Student: The target is an ANTAR domain-containing protein from Cryobacterium, possibly just one domain of it: MTIESRQQIRQSESWYNPQVHQATGVIIAQTHADPDEALRRLVGHAESTGCPVDAVAADVIARRITFT

The starting binder is a nanobody, numbered sequentially along its chain: QVQLQESGGGLVQAGGSLRLSCAASGRTDSIKAMGWFRQAPGKEREFVATILLDFGILYYTDSVKGRFTISRDNAKNTVYLQMNSLKPDDTAVYYCAAALTVYGGLRLPDEYDYWGQGTQVTVSS

The two are predicted to dock like this:
């Protein structure tokens, strides 16, 4: 494994999602679901509405979307 | 075929509260979301709030979050909009809307299939 490969993994992780993790925490607080269920609800809602998961996450963080 | 009937509008002082209701009748088992739009004089109809009836997921426009609460009855054919801390800028005709699909952002009038006739809300200074 090269230094470039590790840097690419870190960049991929950086592109993947502080907002999704933050939105998951908001959903946990809203619903009292465990973290895996909250993530499944976030992703499932994005899929069912055809909206990007990052856009749904931003709306959850902003309280424009509330899970119950 | 679905019919929607709003009620609960009226005149209220700034800082006051109103509760709007929207009762759906007809083929209500086909409805996936119900919500509220409003139209002030000289403005386009704008999104206020919606609820996905099966999952209880709530949508709010920024100007009403924290002040308005959308909810539903147990039979999922009546929705309510509790409007607190009302401001003169909330003055509008409020329309109930129902959608048969949830594909899309649920914030545009074109995403809704059925509409009520509207109820006037007037907030005085």
């Amino acid at each position: 494994m090269t230094i470039e490969s590790r840097q690419q993994i870190r960049q991929s992780e950086s592109w993947y999602n502080p907002q999704v993790h933050q939105a998951t925490g908001v959903i946990i607080a809203q619903t009292h679901a465990d973290p895996d269920e909250a993530l499944r609800r976030l992703v499932g809602h994005a899929e069912s509405t055809g909206c990007p998961v990052d856009a749904v996450a931003a709306d959850v963080i902003a309280r424009r979307i509330t899970f119950t | 075929q679905v019919q929607l009937q709003e009620s609960g509008g009226g005149l209220v002082q700034a800082g006051g509260s109103l509760r709007l209701s929207c009762a759906a009748s007809g083929r209500t088992d086909s409805i996936k979301a119900m919500g509220w739009f409003r139209q002030a004089p000289g403005k386009e109809r704008e999104f206020v709030a919606t609820i996905l009836l099966d999952f209880g997921i709530l949508y709010y426009t920024d100007s009403v979050k924290g002040r308005f609460t959308i909810s539903r009855d147990n039979a999922k054919n009546t929705v309510y909009l509790q409007m607190n801390s009302l401001k003169p800028d909330d003055t509008a005709v409020y329309y109930c809307a129902a959608a048969l699909t949830v594909y899309g952002g649920l914030r545009l009038p074109d995403e809704y299939d059925y509409w009520g006739q509207g109820t006037q809300v007037t907030v005085s200074s």

Where does it sit?

Tutor: On target helix residues including H45, T49 and D59, and the C-terminal stretch from R63 to T68. Binder residues in and just after CDR2 run along that stretch, while CDR3 reaches T49 and D59. Every structure and binding effect here comes from computation, not experiment.

Student: Do the binder substitutions I57->V, L100->G and V102->A damage the interface?

Tutor: No, they likely benefit binding, and this candidate becomes the incumbent, our best so far. In CDR2, V57 still packs against target H45 and F67. In CDR3, position 100 has no stable contact either way, and A102 grazes target T49. Binder F55 gains a backbone hydrogen bond to target R41, but no single substitution can take the credit.

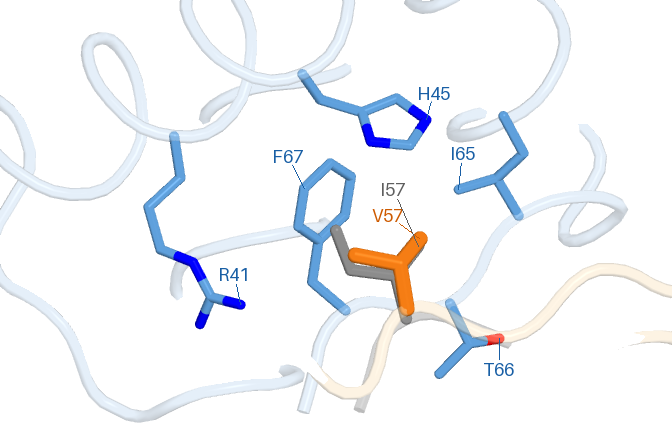
I57->V near target H45 and F67, with the old side chain gray, the new one orange and target residues blue. Throughout, dashed lines are the polar contacts of just the one model drawn; the text counts only contacts that most of the models share.

Student: Does the candidate with A102->L, Y103->Q and R107->N retain less affinity than the incumbent?

Tutor: Yes, far less is predicted, with no reliable pose. In CDR3, Y103 lies against target T49 and G50, and R107 forms a salt bridge with target D59, which neutral asparagine cannot reproduce. The incumbent stays.

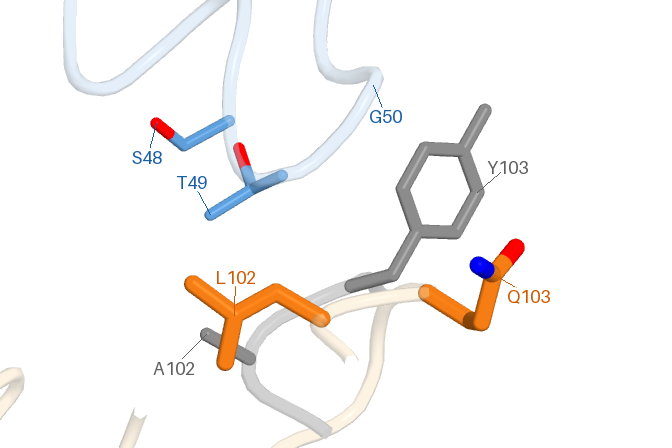
Y103->Q and A102->L beside target S48, T49 and G50.

Student: What are V57->P, A102->G and R107->S likely to do to binding?

Tutor: Likely diminish it sharply, leaving placement uncertain. Serine forfeits the charge facing target D59, and proline may distort the backbone beside target H45 and F67.

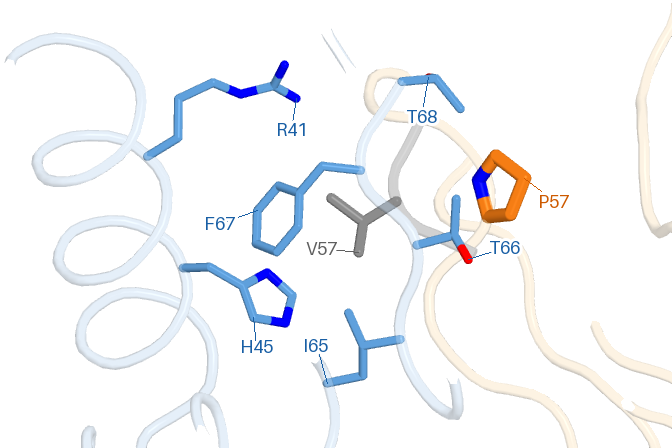
V57->P laid onto the earlier pose, near target H45 and F67.

Student: Do V57->T and Y59->A harm the interface?

Tutor: Yes, binding likely suffers badly, and no dependable pose emerges. Binder Y59 hydrogen-bonds to target H45 and packs against it and target I65. Alanine is too short for that, while threonine adds polarity at a packing position.

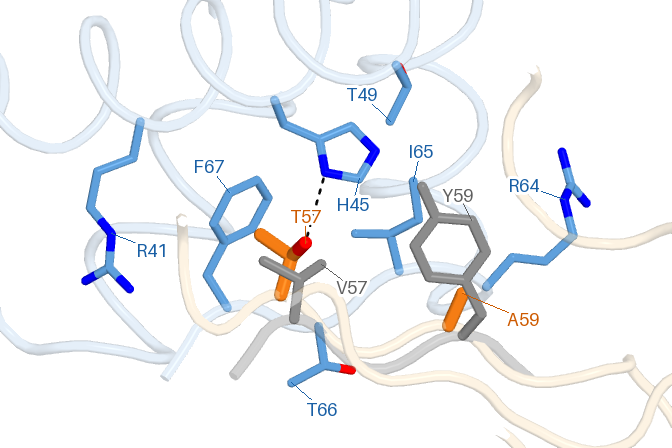
V57->T and Y59->A near target H45, I65 and F67.

Student: Is affinity lower with G56->V and L58->Y?

Tutor: Yes, much lower in the prediction, with no settled pose. In CDR2, the G56 backbone hydrogen-bonds to target T68, while L58 pairs backbones with target T66 and rests against both threonines. Extra bulk may disrupt that close approach.

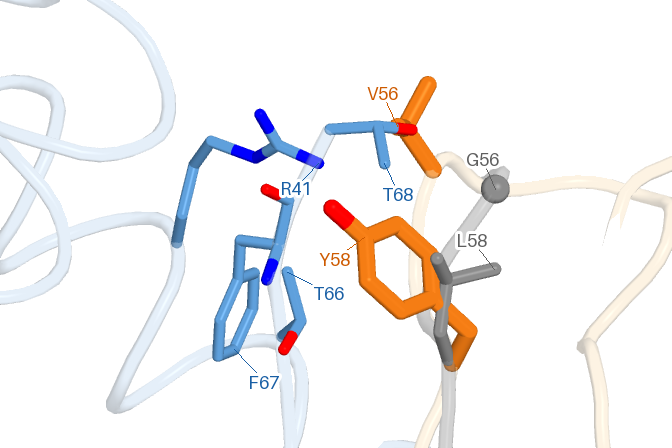
L58->Y and G56->V laid onto the earlier pose, near target T66 and T68.

Student: What should L58->S and Y59->D do?

Tutor: Likely weaken binding greatly; the binder has no clear placement. These small polar side chains probably cannot cover the target as leucine does at T66 and T68, and tyrosine at H45 and I65.

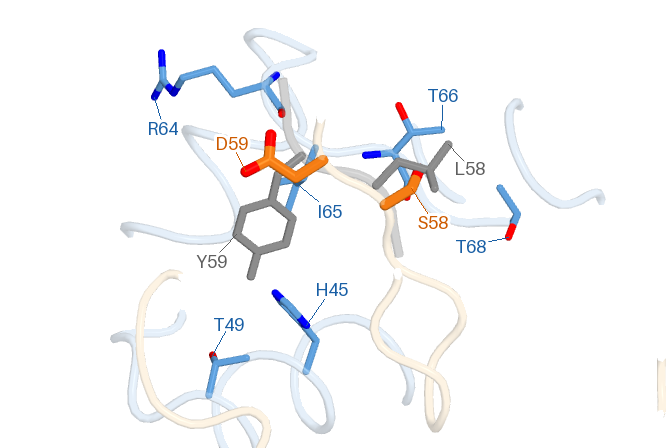
L58->S and Y59->D near target H45, I65, T66 and T68.

Student: Would L58->Q with Y103->N damage the interface?

Tutor: Yes, severely, by prediction, with no trustworthy pose. Polar amides replace the leucine on target T66 and T68 and the ring on target T49 and G50. Either loss might matter.

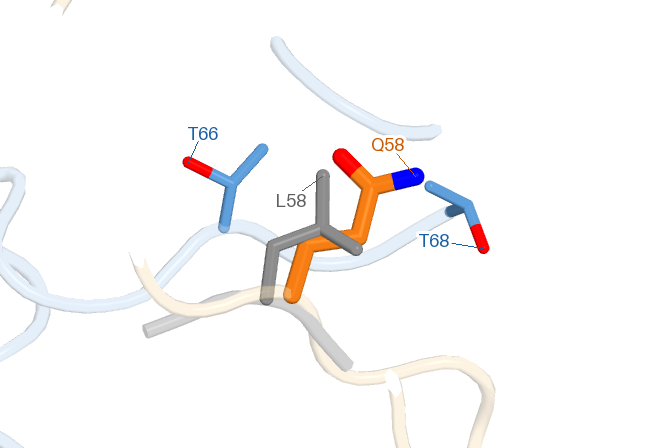
L58->Q beside target T66 and T68.

Student: Does the candidate with V57->I and Y103->T retain less affinity?

Tutor: No, it is predicted to hold more, and becomes the incumbent. The restored I57 packs against target H45 and F67, as valine does. T103 only brushes target S48 and T49, so the ring appears dispensable. The bond from binder F55 to target R41 disappears, and binder R107 again lies near the like-charged target R64. These contacts don't explain the gain.

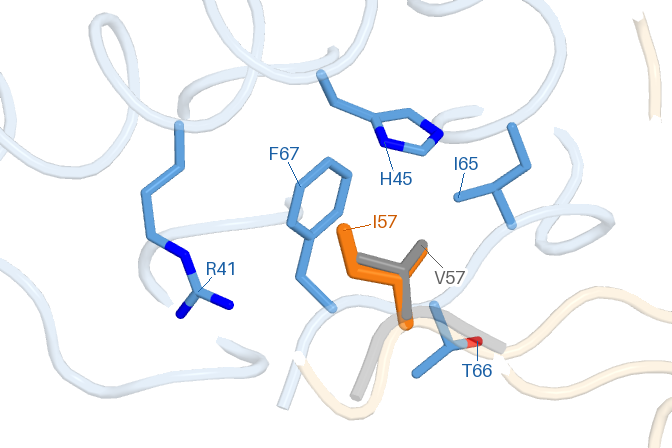
V57->I near target H45 and F67.

Student: What are G56->D and G104->L likely to do?

Tutor: Likely cut binding sharply, with no reliable pose. Both glycines hydrogen-bond through their backbones, G56 to target T68 and CDR3's G104 to target T49. Side chains may crowd those contacts or disfavor backbone shapes that glycine allows.

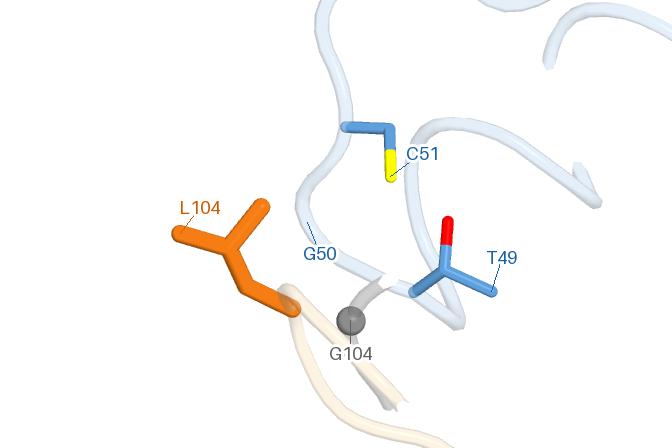
G104->L beside target T49, G50 and C51.

Student: Do L52->S, Y59->T and T103->A hurt the interface?

Tutor: Yes, binding likely suffers heavily, and placement is unresolved. CDR2's L52 only grazes target H45, and T103 is similarly peripheral. I suspect the loss of tyrosine's reach to target H45 and I65, though that isn't isolated.

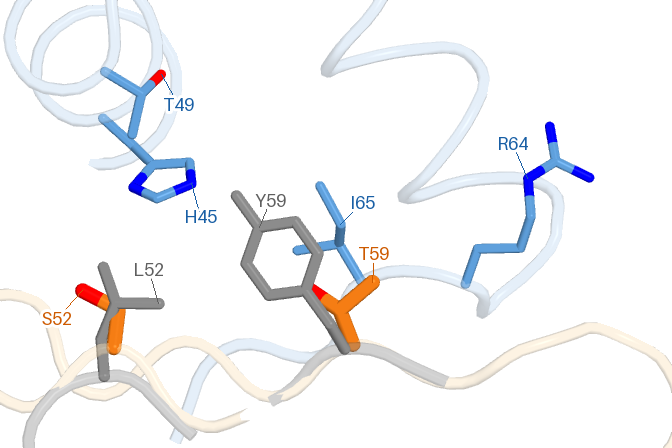
Y59->T and L52->S laid onto the earlier pose, near target H45 and I65.

Student: Is less affinity left after G56->M, Y59->R and A102->I?

Tutor: Yes, far less is expected, with no credible pose. Arginine brings positive charge near target R64 and removes the ring against target H45. Methionine replaces the glycine at target T68, and isoleucine adds bulk by target S48 and T49.

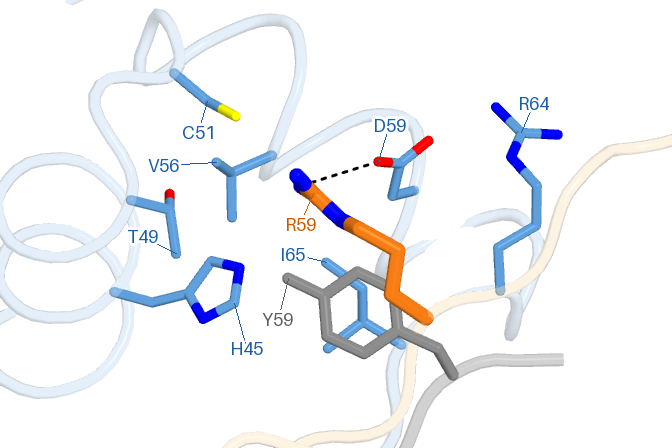
Y59->R near target H45, R64 and I65.

Student: How are G56->K, Y59->F and G104->Q likely to affect binding?

Tutor: They likely reduce it greatly, leaving the pose uncertain. Phenylalanine keeps the ring but lacks a hydroxyl to offer target H45. With both contacting glycines also replaced, we can't tell how much that hydroxyl matters.

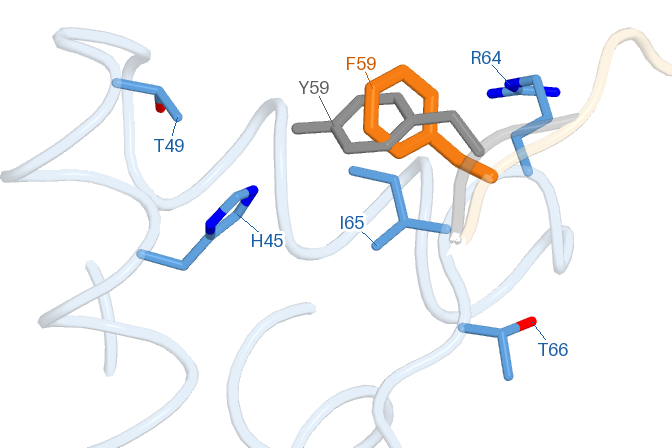
Y59->F laid onto the earlier pose, near target H45 and I65.

Student: Do I57->L and G105->E damage the interface?

Tutor: Yes, the predicted damage is large, with no dependable pose. Leucine branches differently from isoleucine and valine, and may fit target H45 and F67 less well. Alternatively, glutamate may not suit the spot where CDR3's G105 skims target C51.

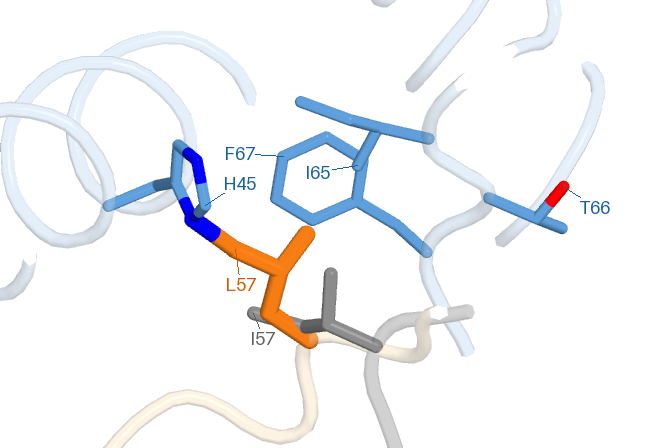
I57->L beside target H45 and F67.

Student: Does the D54->S and T103->F candidate retain less affinity?

Tutor: Yes, much less is predicted, and the pose shifts. F103 packs against target T49 and G50, and binder R107 is no longer close to target R64, which both sound helpful. Position 54 has no stable target contact before or after, though aspartate might support CDR2's shape. The contacts leave this drop unexplained.

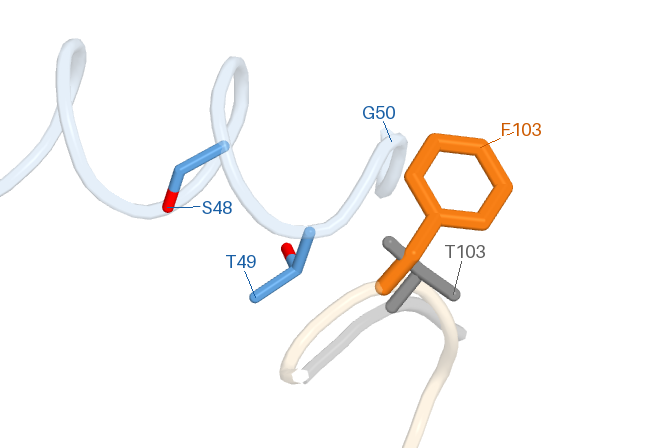
T103->F beside target S48, T49 and G50.

Student: What is G56->D with L58->G likely to do?

Tutor: Likely diminish binding steeply, with no clear placement. Glycine at 58 has no side chain to lay on target T66 and T68, and its flexibility may loosen the backbone pairing. Aspartate may also crowd target T68.

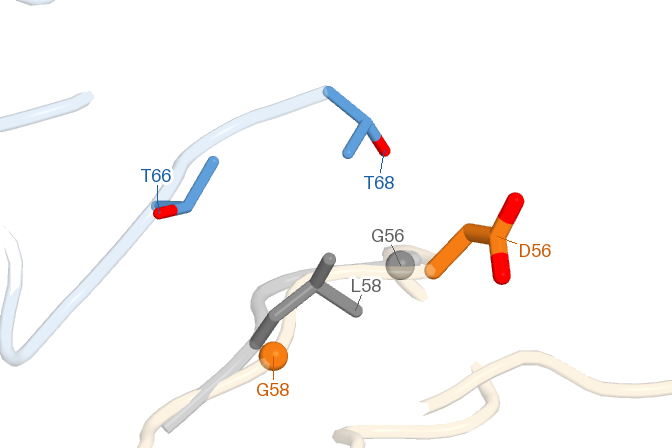
L58->G and G56->D laid onto the earlier pose, near target T66 and T68.

Student: Would L52->Y, L58->I and G104->R impair the interface?

Tutor: Yes, binding likely suffers greatly, and no reliable pose appears. Isoleucine keeps a hydrophobic group by target T66, but large side chains arrive beside target H45 and T49. Crowding there could hide a tolerable change at 58.

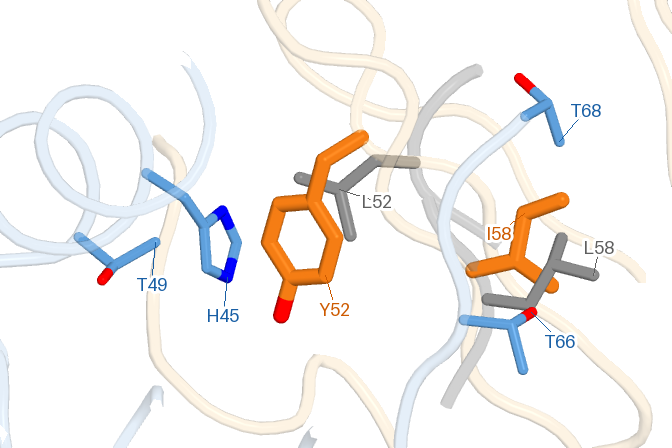
L58->I and L52->Y near target H45, T49, T66 and T68.

Student: Does affinity fall with G56->E, L58->Y and Y59->K?

Tutor: Yes, predicted affinity falls far, with placement unsettled. All three alter the CDR2 stretch that lies along the target's tail, and lysine trades the ring on target H45 and I65 for charge near target R64.

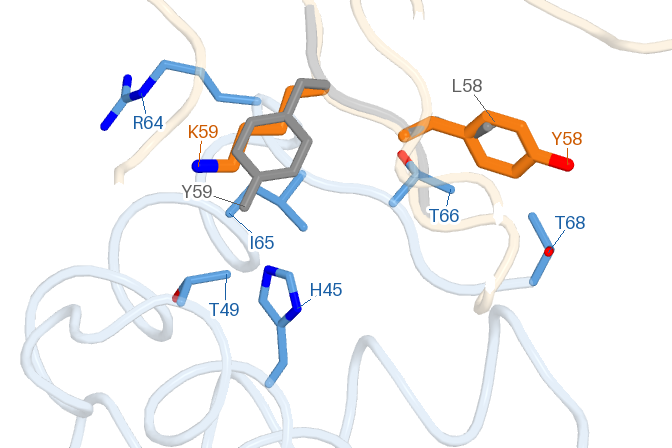
Y59->K and L58->Y laid onto the earlier pose, near target H45, I65 and T66.

Student: What should I expect from L58->R, T103->V and R107->Q?

Tutor: Likely much weaker binding, with no trustworthy pose. Glutamine would ease any repulsion from target R64 but gives up the salt bridge to target D59. Arginine at 58 puts charge where leucine covers target T66 and T68.

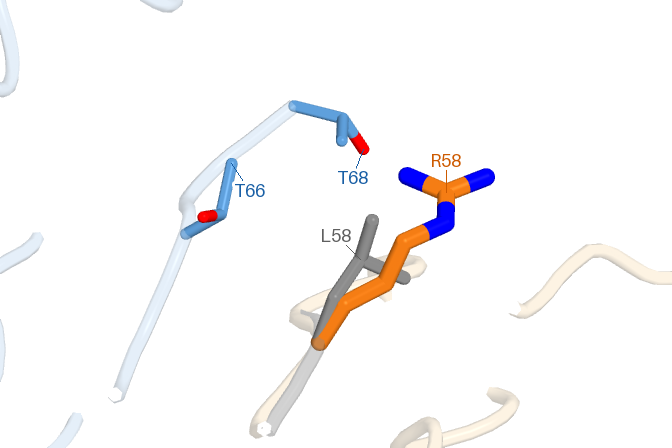
L58->R laid onto the earlier pose, beside target T66 and T68.

Student: Do G104->N and R107->Y damage the interface?

Tutor: Yes, binding likely suffers badly, with no convincing pose. Both CDR3 anchors change: asparagine may disturb the backbone bond to target T49, and tyrosine has no positive charge for target D59.

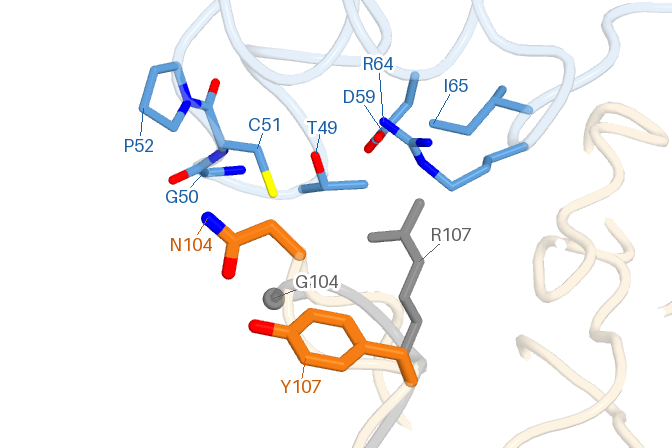
G104->N and R107->Y laid onto the earlier pose, near target T49, D59 and R64.

Student: Which design comes out best overall?

Tutor: The incumbent carrying L100->G, V102->A and Y103->T, with position 57 back to isoleucine. Its predicted binding is far better than the start's, and its modelled interface is confident: QVQLQESGGGLVQAGGSLRLSCAASGRTDSIKAMGWFRQAPGKEREFVATILLDFGILYYTDSVKGRFTISRDNAKNTVYLQMNSLKPDDTAVYYCAAAGTATGGLRLPDEYDYWGQGTQVTVSS

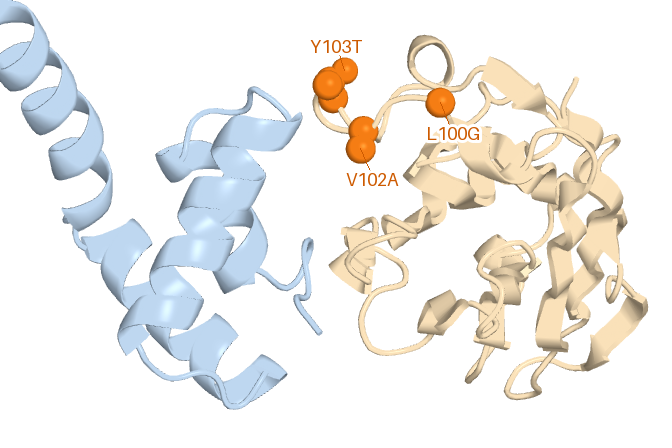
The whole final complex, with the target pale blue, the binder pale orange and side chains that differ from the start as orange spheres.

Student: So what does this target want from a binder?

Tutor: The predictions favor backbone pairing along its tail: binder G56 with target T68, L58 with target T66, and framework Y60 with target R64. They favor isoleucine or valine at binder 57 against target H45 and F67, leucine at 58, and tyrosine at 59 for both packing and hydrogen bonding. Two framework residues, never varied, also take part: binder D62 forms a salt bridge with target R64, and binder K65 contacts target A62 and R63.

In CDR3, they favor glycine at 104 against target T49 and arginine at 107 opposite target D59, with small residues at 100, 102 and 103. They argue against adding side chains at binder 56 or 104, putting charge at 58 or 59, or neutralizing 107. Because the substitutions come in groups, each of these preferences remains an inference.